Client: Which surface of the target does the binder cover?

Consultant: A largely helical, hydrophobic face of a MarR family transcriptional regulator from an Acidobacteriota bacterium, with charged residues around it. All structures and binding outcomes here are computed predictions, not laboratory measurements.

Client: The target sequence is MALGILGGSLTPSSKSSPEISETEYRVLSEFRYQLSAFLRRRRDAAQAAGLEPQQYELLLAIKGLAPDKQPTIKQIAEQLKLQHHSAVELVNRMAKRGLVCRNPSSHDRRAVLLSLTRPAEKVLQEIARYSLSQLQLEAPQLLKTLGHLLKTQAGD

The starting minibinder, with 87 residues, is MSVREIFDSLIEEFRELMREENGEEDDEDALFGVKNEEDFDAFIFFMLRKIRRLKENGEISEEDVQEMLVMLLATLIKAQSHLERNQ

Predicted complex (target, then binder):
């Protein structure tokens, strides 16, 4: 199905619709490799700081939550695309490790609010500083490759 | 329209196309209409072709193109991270 979008027109009578060229595939592959390497380095940085990738994502979700939203397990599960029970189990493990605190909500006694412990704040800041510095080094290259792909598209 | 508004409308256009291609059911595991590697590649080419067309039609400047490429990169980072979590 996605091939119809890549190939242009879906009409059976369109005989001149350009295909994706070998050059386009090569530049796409280069971009995909660069992006995957960037994301892998971020995961590796979290692991070097003692966090599993999903633990890092949970800390970041709590820390970066919009001001009009509360850091409940339900809200965090939705943001991370986790089933509620999986989010509960993850939070339990992270609480046992001293990374997350659970606090009763003053507005809804049935709600549990999540917050970062001081050790988690420190670890998150360390990873965030590294990740930002890496993005500043790598983003120009990624943008250059996207720009190259933009300019090498099959001529219409 | 602002550059951001135009960019967001292109994403919505892709999402609608993927709904039509996949039989109307929204896949809650899809982000921006992207649920697998083939969709990811299709999304890249779709967006770049639309951006190129807007530039050729004089609707956006070269500076706008650069701004949209930054937006596209940020979007692709999110989509790739989403795909990796669903693996």
């Amino acid at each position: 199905m996605a091939l119809g979008i890549l190939g242009g027109s879906l009409t059976p009578s369109s005989k001149s619709s350009p295909e994706i060229s070998e050059t386009e595939y090569r530049v796409l592959s280069e971009f995909r490799y660069q992006l995957s390497a960037f994301l892998r380095r971020r995961r590796d940085a979290a692991q070097a700081a003692g966090l599993e990738p999903q633990q890092y994502e949970l800390l970041l979700a709590i820390k970066g939550l919009a001001p009009d939203k509360q850091p409940t397990i339900k809200q965090i599960a939705e943001q991370l695309k986790l089933q509620h029970h999986s989010a509960v189990e993850l939070v339990n493990r992270m609480a046992k490790r001293g990374l997350v605190c659970r606090n009763p909500s003053s507005h809804d006694r049935r709600a549990v609010l999540l917050s970062l412990t001081r050790p988690a704040e420190k670890v998150l800041q360390e990873i965030a500083r590294y990740s930002l510095s890496q993005l500043q080094l790598e983003a120009p290259q990624l943008l250059k490759t996207l720009g190259h792909l933009l300019k090498t598209q099959a001529g219409d | 329209m602002s550059v951001r508004e135009i960019f967001d409308s292109l994403i919505e256009e892709f999402r609608e196309l993927m709904r039509e291609e996949n039989g109307e059911e929204d896949d809650e595991d899809a982000l921006f209409g992207v649920k697998n590697e083939e969709d990811f590649d299709a999304f890249i080419f779709f967006m770049l072709r639309k951006i190129r067309r807007l530039k050729e039609n004089g609707e956006i400047s070269e500076e706008d193109v650069q701004e949209m490429l930054v937006m596209l990169l940020a979007t692709l980072i999110k989509a790739q991270s989403h795909l990796e979590r669903n693996q």

Each design alters the template, meaning the best binder so far. What does p.Phe46Met/p.Arg52Met/p.Arg85Phe do?

Consultant: On binder helix 2, Phe46 grazes target Ile5 and Arg52 hydrogen-bonds to the target's Gln153 backbone; on helix 3, Arg85 forms a salt bridge with target Glu57. The design ties the template in silico. Met46 makes no lasting contact, Met52 lies against target Leu150, Gln153 and Ala154, and Phe85 against Gln54. Packing may offset the lost polar bonds.

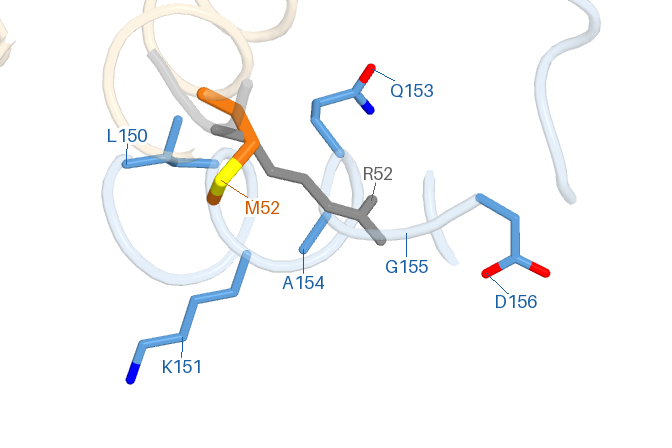
Replacement p.Arg52Met near target Leu150 and Gln153, with the old side chain gray, the new one orange and target residues blue. Each close-up shows one of several predicted models, with close polar atoms joined by dashes; the text counts only contacts that most of the models share.

Client: And p.Gln80Met/p.Glu84Asp, on helix 3?

Consultant: Gln80 hydrogen-bonds to target Arg32 and touches Leu35 and Leu39; Glu84 pairs with target Arg43. In silico, little changes. Met80 keeps the leucines and adds Ser36, while the shorter Asp84 loses the salt bridge. Neither polar bond seems essential.

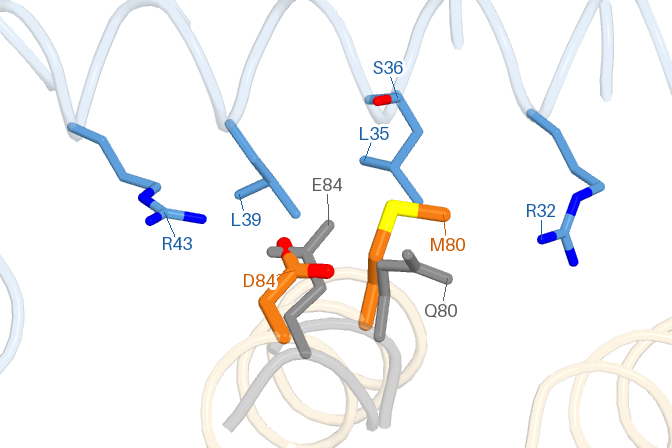
Replacements p.Gln80Met/p.Glu84Asp with target Arg32, Leu35, Leu39 and Arg43.

Client: What about p.Asp39Leu/p.Arg52Asn?

Consultant: Asp39, on helix 2, skims target Ala2, and Arg52 bonds to the Gln153 backbone. The result is level in silico. Leu39 has no stable partner, and Asn52 bonds to the target's Leu150 backbone, perhaps an even exchange.

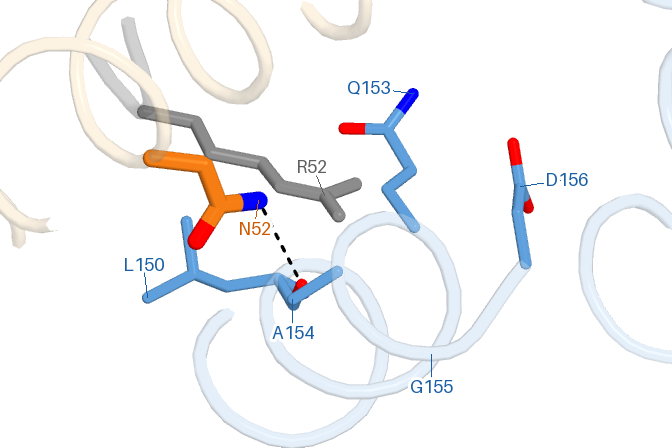
Replacement p.Arg52Asn near target Leu150, Gln153 and Ala154.

Client: How does p.Arg15Lys/p.Lys35Arg/p.Leu69Lys fare?

Consultant: Arg15 in helix 1 and Lys35 in a loop have no lasting target contact; Leu69, on helix 3, brushes target Leu143, Leu146 and Gly147. It matches the template in silico. Only Lys69 touches the target, at Gly147, and is probably peripheral enough to keep its charge in water.

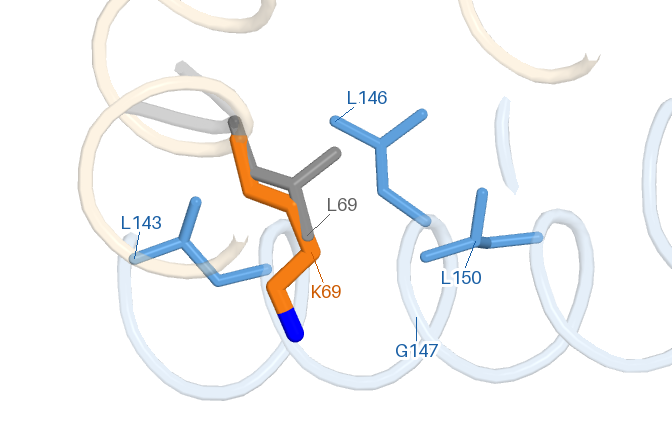
Replacement p.Leu69Lys near target Leu143, Leu146 and Gly147.

Client: And p.Met18Ala/p.Phe40Leu/p.Leu73Arg?

Consultant: Met18, on helix 1, grazes target Ala2 and Ile5. Phe40, on helix 2, rests on target Arg32 and Leu35, and Leu73, on helix 3, on Phe31, Leu142 and Leu143. This design underperforms heavily in silico, with no reliable binding arrangement. Burying arginine among hydrophobic residues is a plausible cause, though the replacements are not separated.

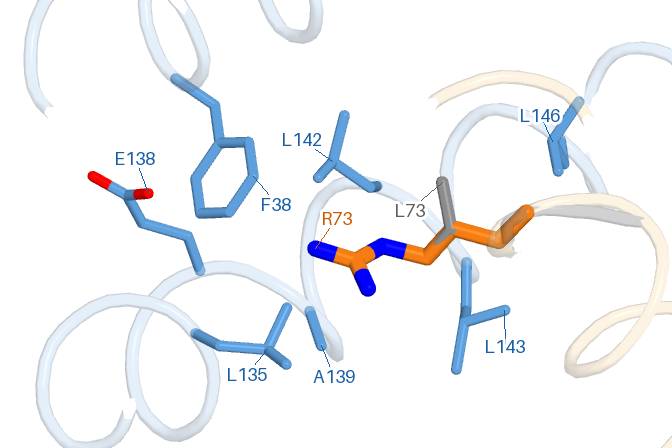
Replacement p.Leu73Arg, overlaid on the template's pose, near target Leu142 and Leu143.

Client: What comes of p.Ile11Ala/p.Arg52Lys?

Consultant: Ile11, on helix 1, has no regular target partner; Arg52 bonds to the Gln153 backbone. The two designs are comparable in silico. Ala11 also stays clear, and Lys52, another long cation, keeps that bond.

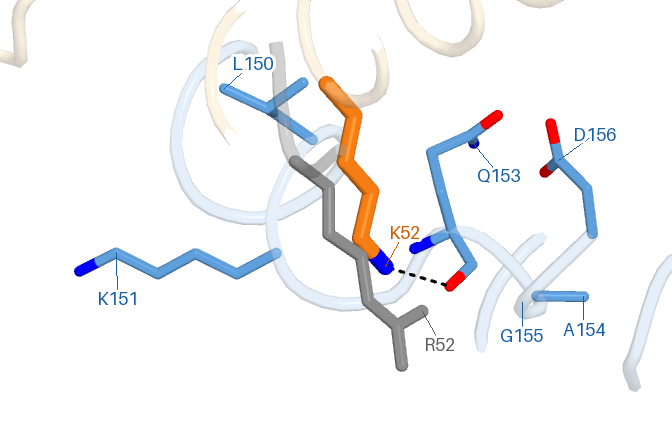
Replacement p.Arg52Lys near target Lys151 and Gln153.

Client: And p.Val70Gln/p.Leu76Val/p.Glu84Asp, all on helix 3?

Consultant: Val70 touches target Leu143, Leu76 touches Phe31 and Leu146, and Glu84 pairs with Arg43. Performance holds steady in silico. Gln70 still meets Leu143, Val76 keeps only Phe31, and Asp84 again loses the bridge, so these contacts appear to have some slack.

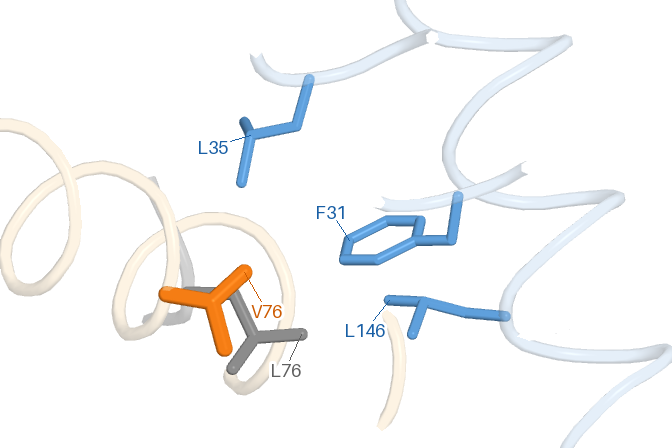
Replacement p.Leu76Val with target Phe31, Leu35 and Leu146.

Client: What does p.Ile11Val/p.Glu21Ala/p.Phe45Met give?

Consultant: On helix 1, Ile11 is free of the target and Glu21 touches its Met1. Phe45, on helix 2, nestles among target Leu6, Ile20, Glu24, Leu28 and Leu149. It is a draw in silico. Val11 stays free, Ala21 retains Met1, and Met45 loses only Leu28, suggesting a flexible hydrophobic chain can serve.

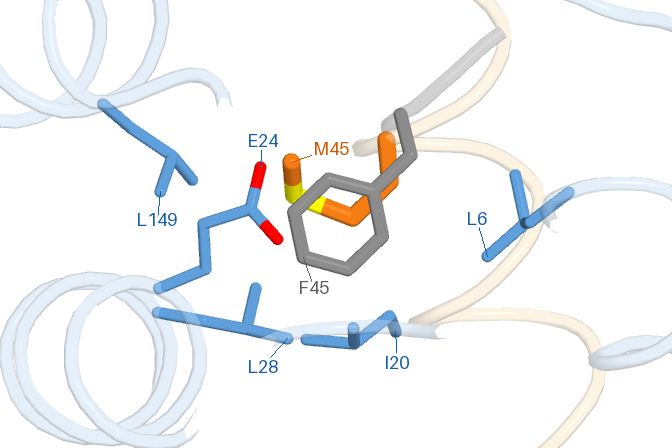
Replacement p.Phe45Met among target Leu6, Ile20, Leu28 and Leu149.

Client: And p.Phe45Pro/p.Leu73Ile?

Consultant: Phe45 fills that same patch, and Leu73 meets target Phe31, Leu142 and Leu143. In silico, the pair underperforms by a wide margin. Pro45 only grazes Ile20 and Leu28, and Ile73 trades Phe31 for Leu146. Proline may distort helix 2, but the branched isoleucine could contribute too.

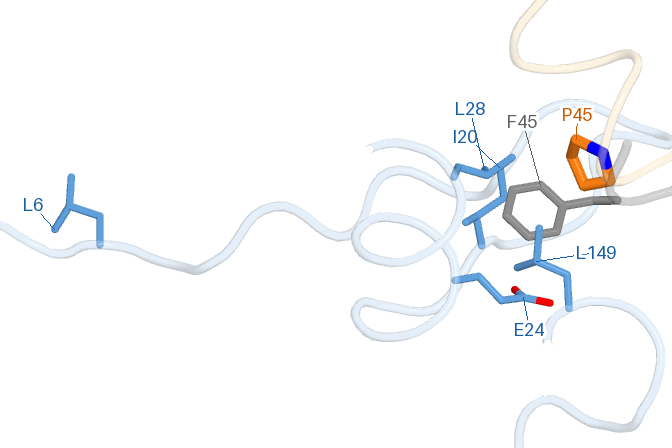
Replacement p.Phe45Pro near target Ile20 and Leu28.

Client: How about p.Asp41Glu/p.Leu48Met/p.Leu73Arg?

Consultant: On helix 2, Asp41 touches target Leu28 and pairs with Arg32, while Leu48 contacts Leu149, Leu150 and Gln153. Leu73 sits in its hydrophobic cluster. The design underperforms severely in silico, and no dependable complex emerges. The other replacements are conservative, so suspicion again falls on Arg73.

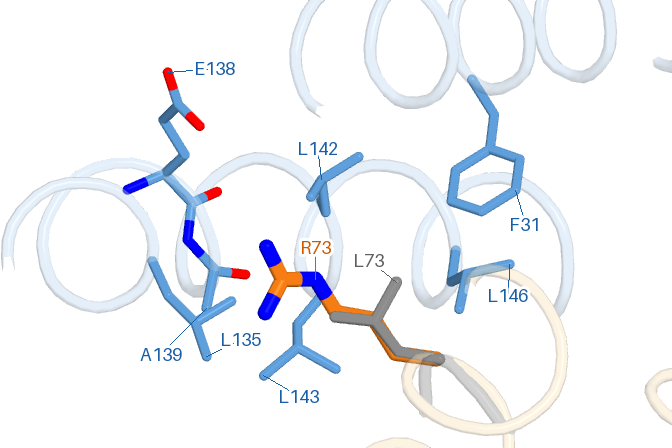
Replacement p.Leu73Arg, superimposed on the template's pose, near target Phe31 and Leu142.

Client: And p.Glu21Ser/p.Leu72Ala/p.Gln80Arg?

Consultant: Glu21 touches target Met1; on helix 3, Leu72 leans on target Leu146 and Gln80 bonds to Arg32. No real difference appears in silico. Ser21 skims Ile5, and Ala72 hardly reaches Leu146. Arg80 brings like charge near Arg32 but keeps Leu35 and Leu39, which may explain the tolerance.

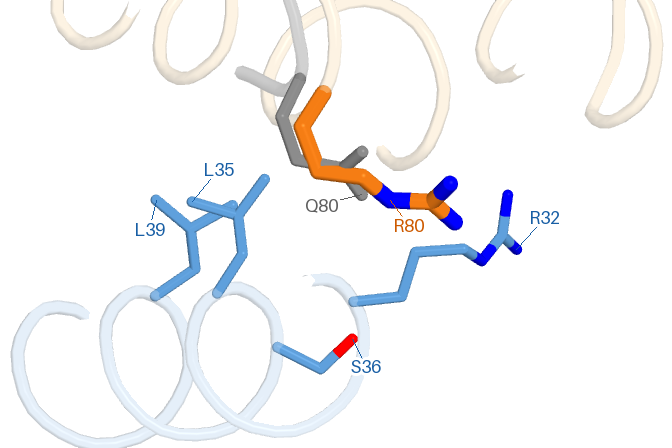
Replacement p.Gln80Arg with target Arg32, Leu35 and Leu39.

Client: What about p.Phe40Leu/p.Arg52Lys/p.His82Val?

Consultant: Phe40 covers target Arg32 and Leu35, Arg52 bonds to the Gln153 backbone, and His82, on helix 3, touches target Lys81. This design outperforms in silico and becomes the template. Leu40 keeps Arg32, Lys52 bonds to the target's Lys151 backbone, and Val82 just brushes Lys81. Binder Leu31 now meets Lys81, and binder Arg49 gains a hydrogen bond to Gln153. Those shifts may help, but no single replacement can be credited; Lys52 also appears in an earlier tie.

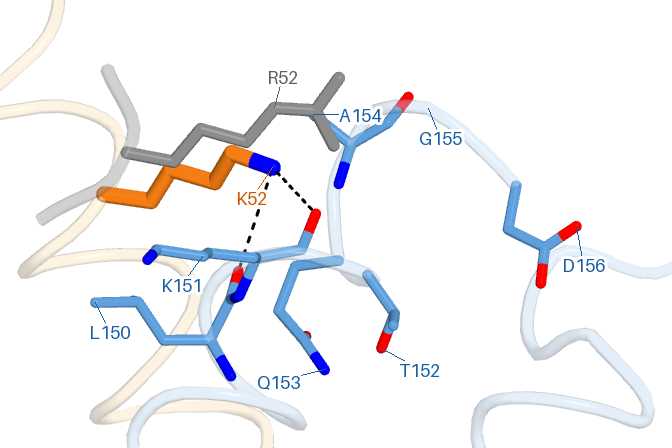
Replacement p.Arg52Lys beside target Leu150, Lys151 and Gln153.

Client: On that template, what does p.Leu69Phe/p.Ser81Val do?

Consultant: Leu69 now touches target Leu150, and Ser81, also on helix 3, hydrogen-bonds to target Glu57. The design keeps pace in silico. Phe69 spreads over Leu146, Gly147 and Leu150, and Val81 swaps its bond for packing on Leu39, apparently without net benefit.

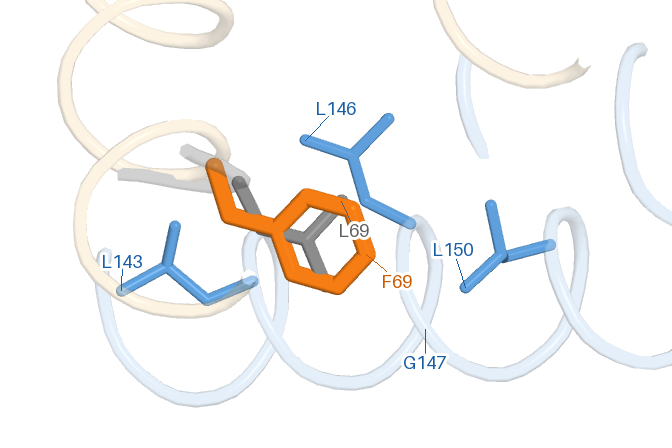
Replacement p.Leu69Phe with target Leu146, Gly147 and Leu150.

Client: And p.Phe45Asn/p.Glu84Gln?

Consultant: Phe45 occupies its patch, now including target Gln153, and Glu84 pairs with Arg43. In silico the outcome is about even. Asn45 keeps only a hydrogen bond to Gln153, and Gln84 loses the bridge. The contacts do not explain why shedding so much packing costs so little.

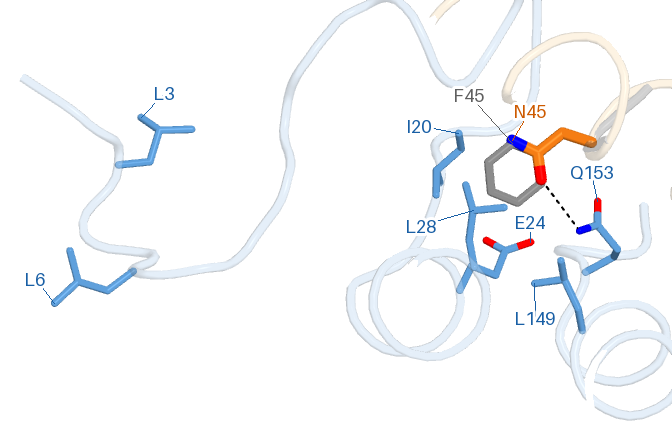
Replacement p.Phe45Asn with target Ile20, Leu28, Leu149 and Gln153.

Client: What of p.Phe45Met/p.Lys52Arg?

Consultant: Phe45 has those same partners, and Lys52 bonds to the target's Lys151 backbone. The design is on par in silico. Met45 retains Ile20, Glu24, Leu28 and Leu149, while Arg52 rests on Gln153 without the bond. Lysine therefore seems unnecessary here.

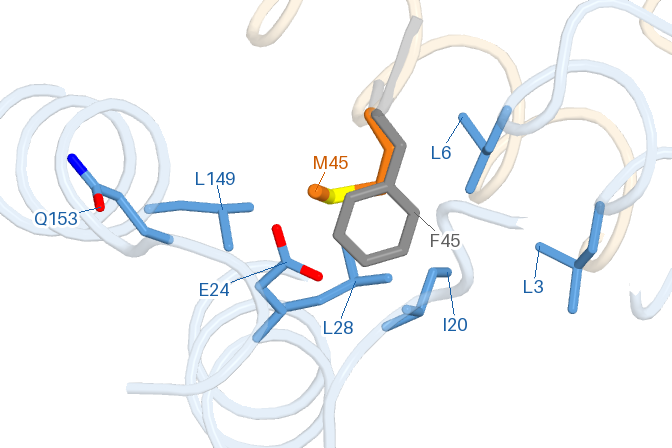
Replacement p.Phe45Met with target Ile20, Glu24, Leu28 and Leu149.

Client: And p.Leu72Ala/p.Ile77Val?

Consultant: On helix 3, Leu72 contacts target Leu146 and Ile77 contacts Phe38. Neither gain nor loss shows in silico. Ala72 nearly lets go, while Val77 still reaches Phe38, so full bulk seems optional.

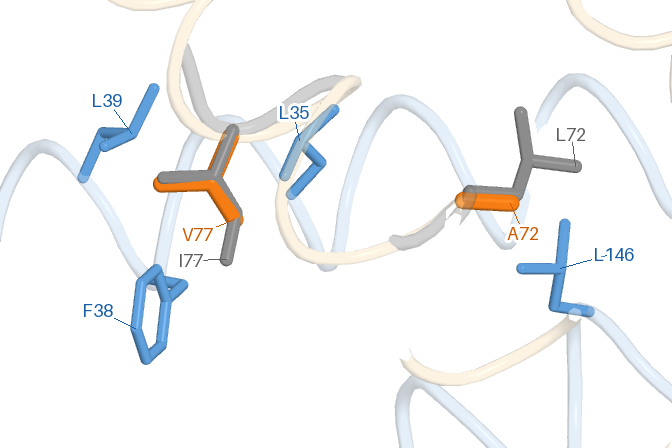
Replacements p.Leu72Ala/p.Ile77Val with target Phe38 and Leu146.

Client: How does p.Ser81Ile/p.Arg85Leu do?

Consultant: Ser81 bonds to target Glu57. Arg85 pairs with Glu57, touches Gln54 and Leu82, and bonds to the target backbone at Leu80 and Lys81. The pair outperforms in silico and is carried forward. Ile81 lies against Leu39 and Glu57; Leu85 meets Gln54, Glu57 and Leu80, its backbone bonding to Gln54. Binder Asn86 gains a bond to the Lys81 backbone. Aliphatic chains may fit snugly together here, since Val81 and Phe85 each appear only in ties.

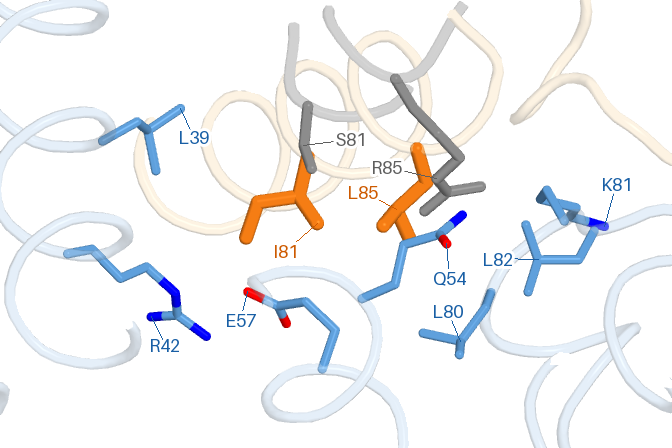
Replacements p.Ser81Ile/p.Arg85Leu with target Leu39, Gln54, Glu57 and Leu80.

Client: And p.Leu69Val/p.Leu73Trp?

Consultant: Leu69 lightly touches the target from Leu143 to Leu150; Leu73 sits against Phe31, Ala139, Leu142 and Leu143. The design underperforms sharply in silico. Val69 meets Leu143 and Leu146, while Trp73 shifts toward Gln34, Leu35 and Phe38, leaving Ala139 and Leu143. Since position 69 accepts lysine and phenylalanine, an oversized tryptophan is the likelier cause.

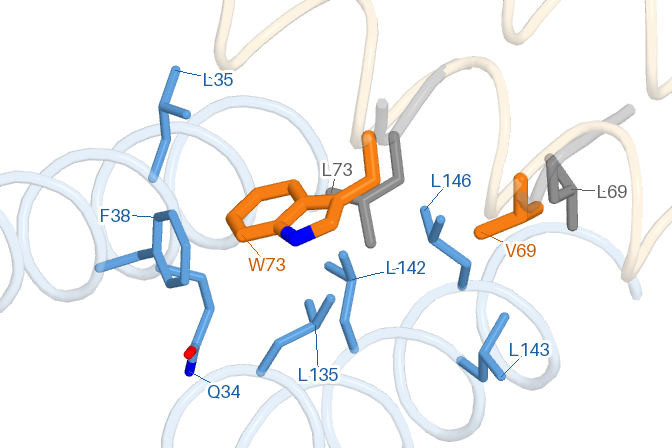
Replacements p.Leu69Val/p.Leu73Trp with target Leu35, Phe38, Leu142 and Leu146.

Client: Which design is best overall?

Consultant: The one carrying p.Phe40Leu/p.Arg52Lys/p.Ser81Ile/p.His82Val/p.Arg85Leu. It far outperforms the start in silico, with a confidently predicted interface. Its sequence is MSVREIFDSLIEEFRELMREENGEEDDEDALFGVKNEEDLDAFIFFMLRKIKRLKENGEISEEDVQEMLVMLLATLIKAQIVLELNQ

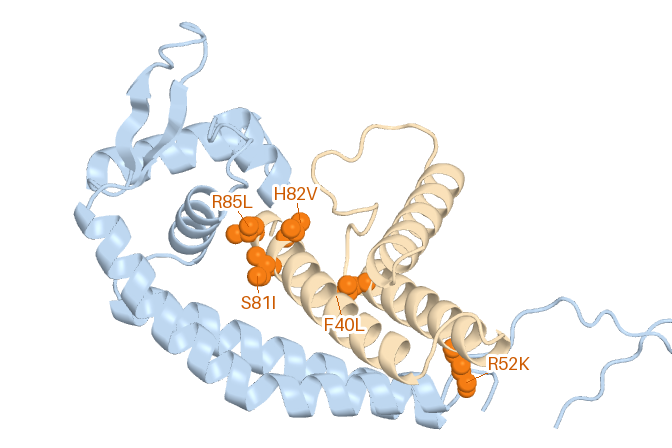
The final complex, with the target pale blue, the binder pale orange and side chains that differ from the start as orange spheres.

Client: So what does this target want from a binder?

Consultant: The predictions favor a hydrophobic face on helices 2 and 3, with binder Ile44, Leu48, Leu73 and Leu76 covering target Phe31 and the leucines from 142 to 150. Leucine at 73 looks most important, although it is never replaced alone. They also favor Ile81 with Leu85, against target Leu39, Gln54, Glu57 and Leu80.

Binder Glu37 and Asp41 complement target Arg32, and Arg49 and Lys52 bond near Gln153. Binder positions 45, 52, 69, 72, 80 and 84 tolerate varied side chains. The predictions argue against charge or great bulk at 73, and probably against proline at 45.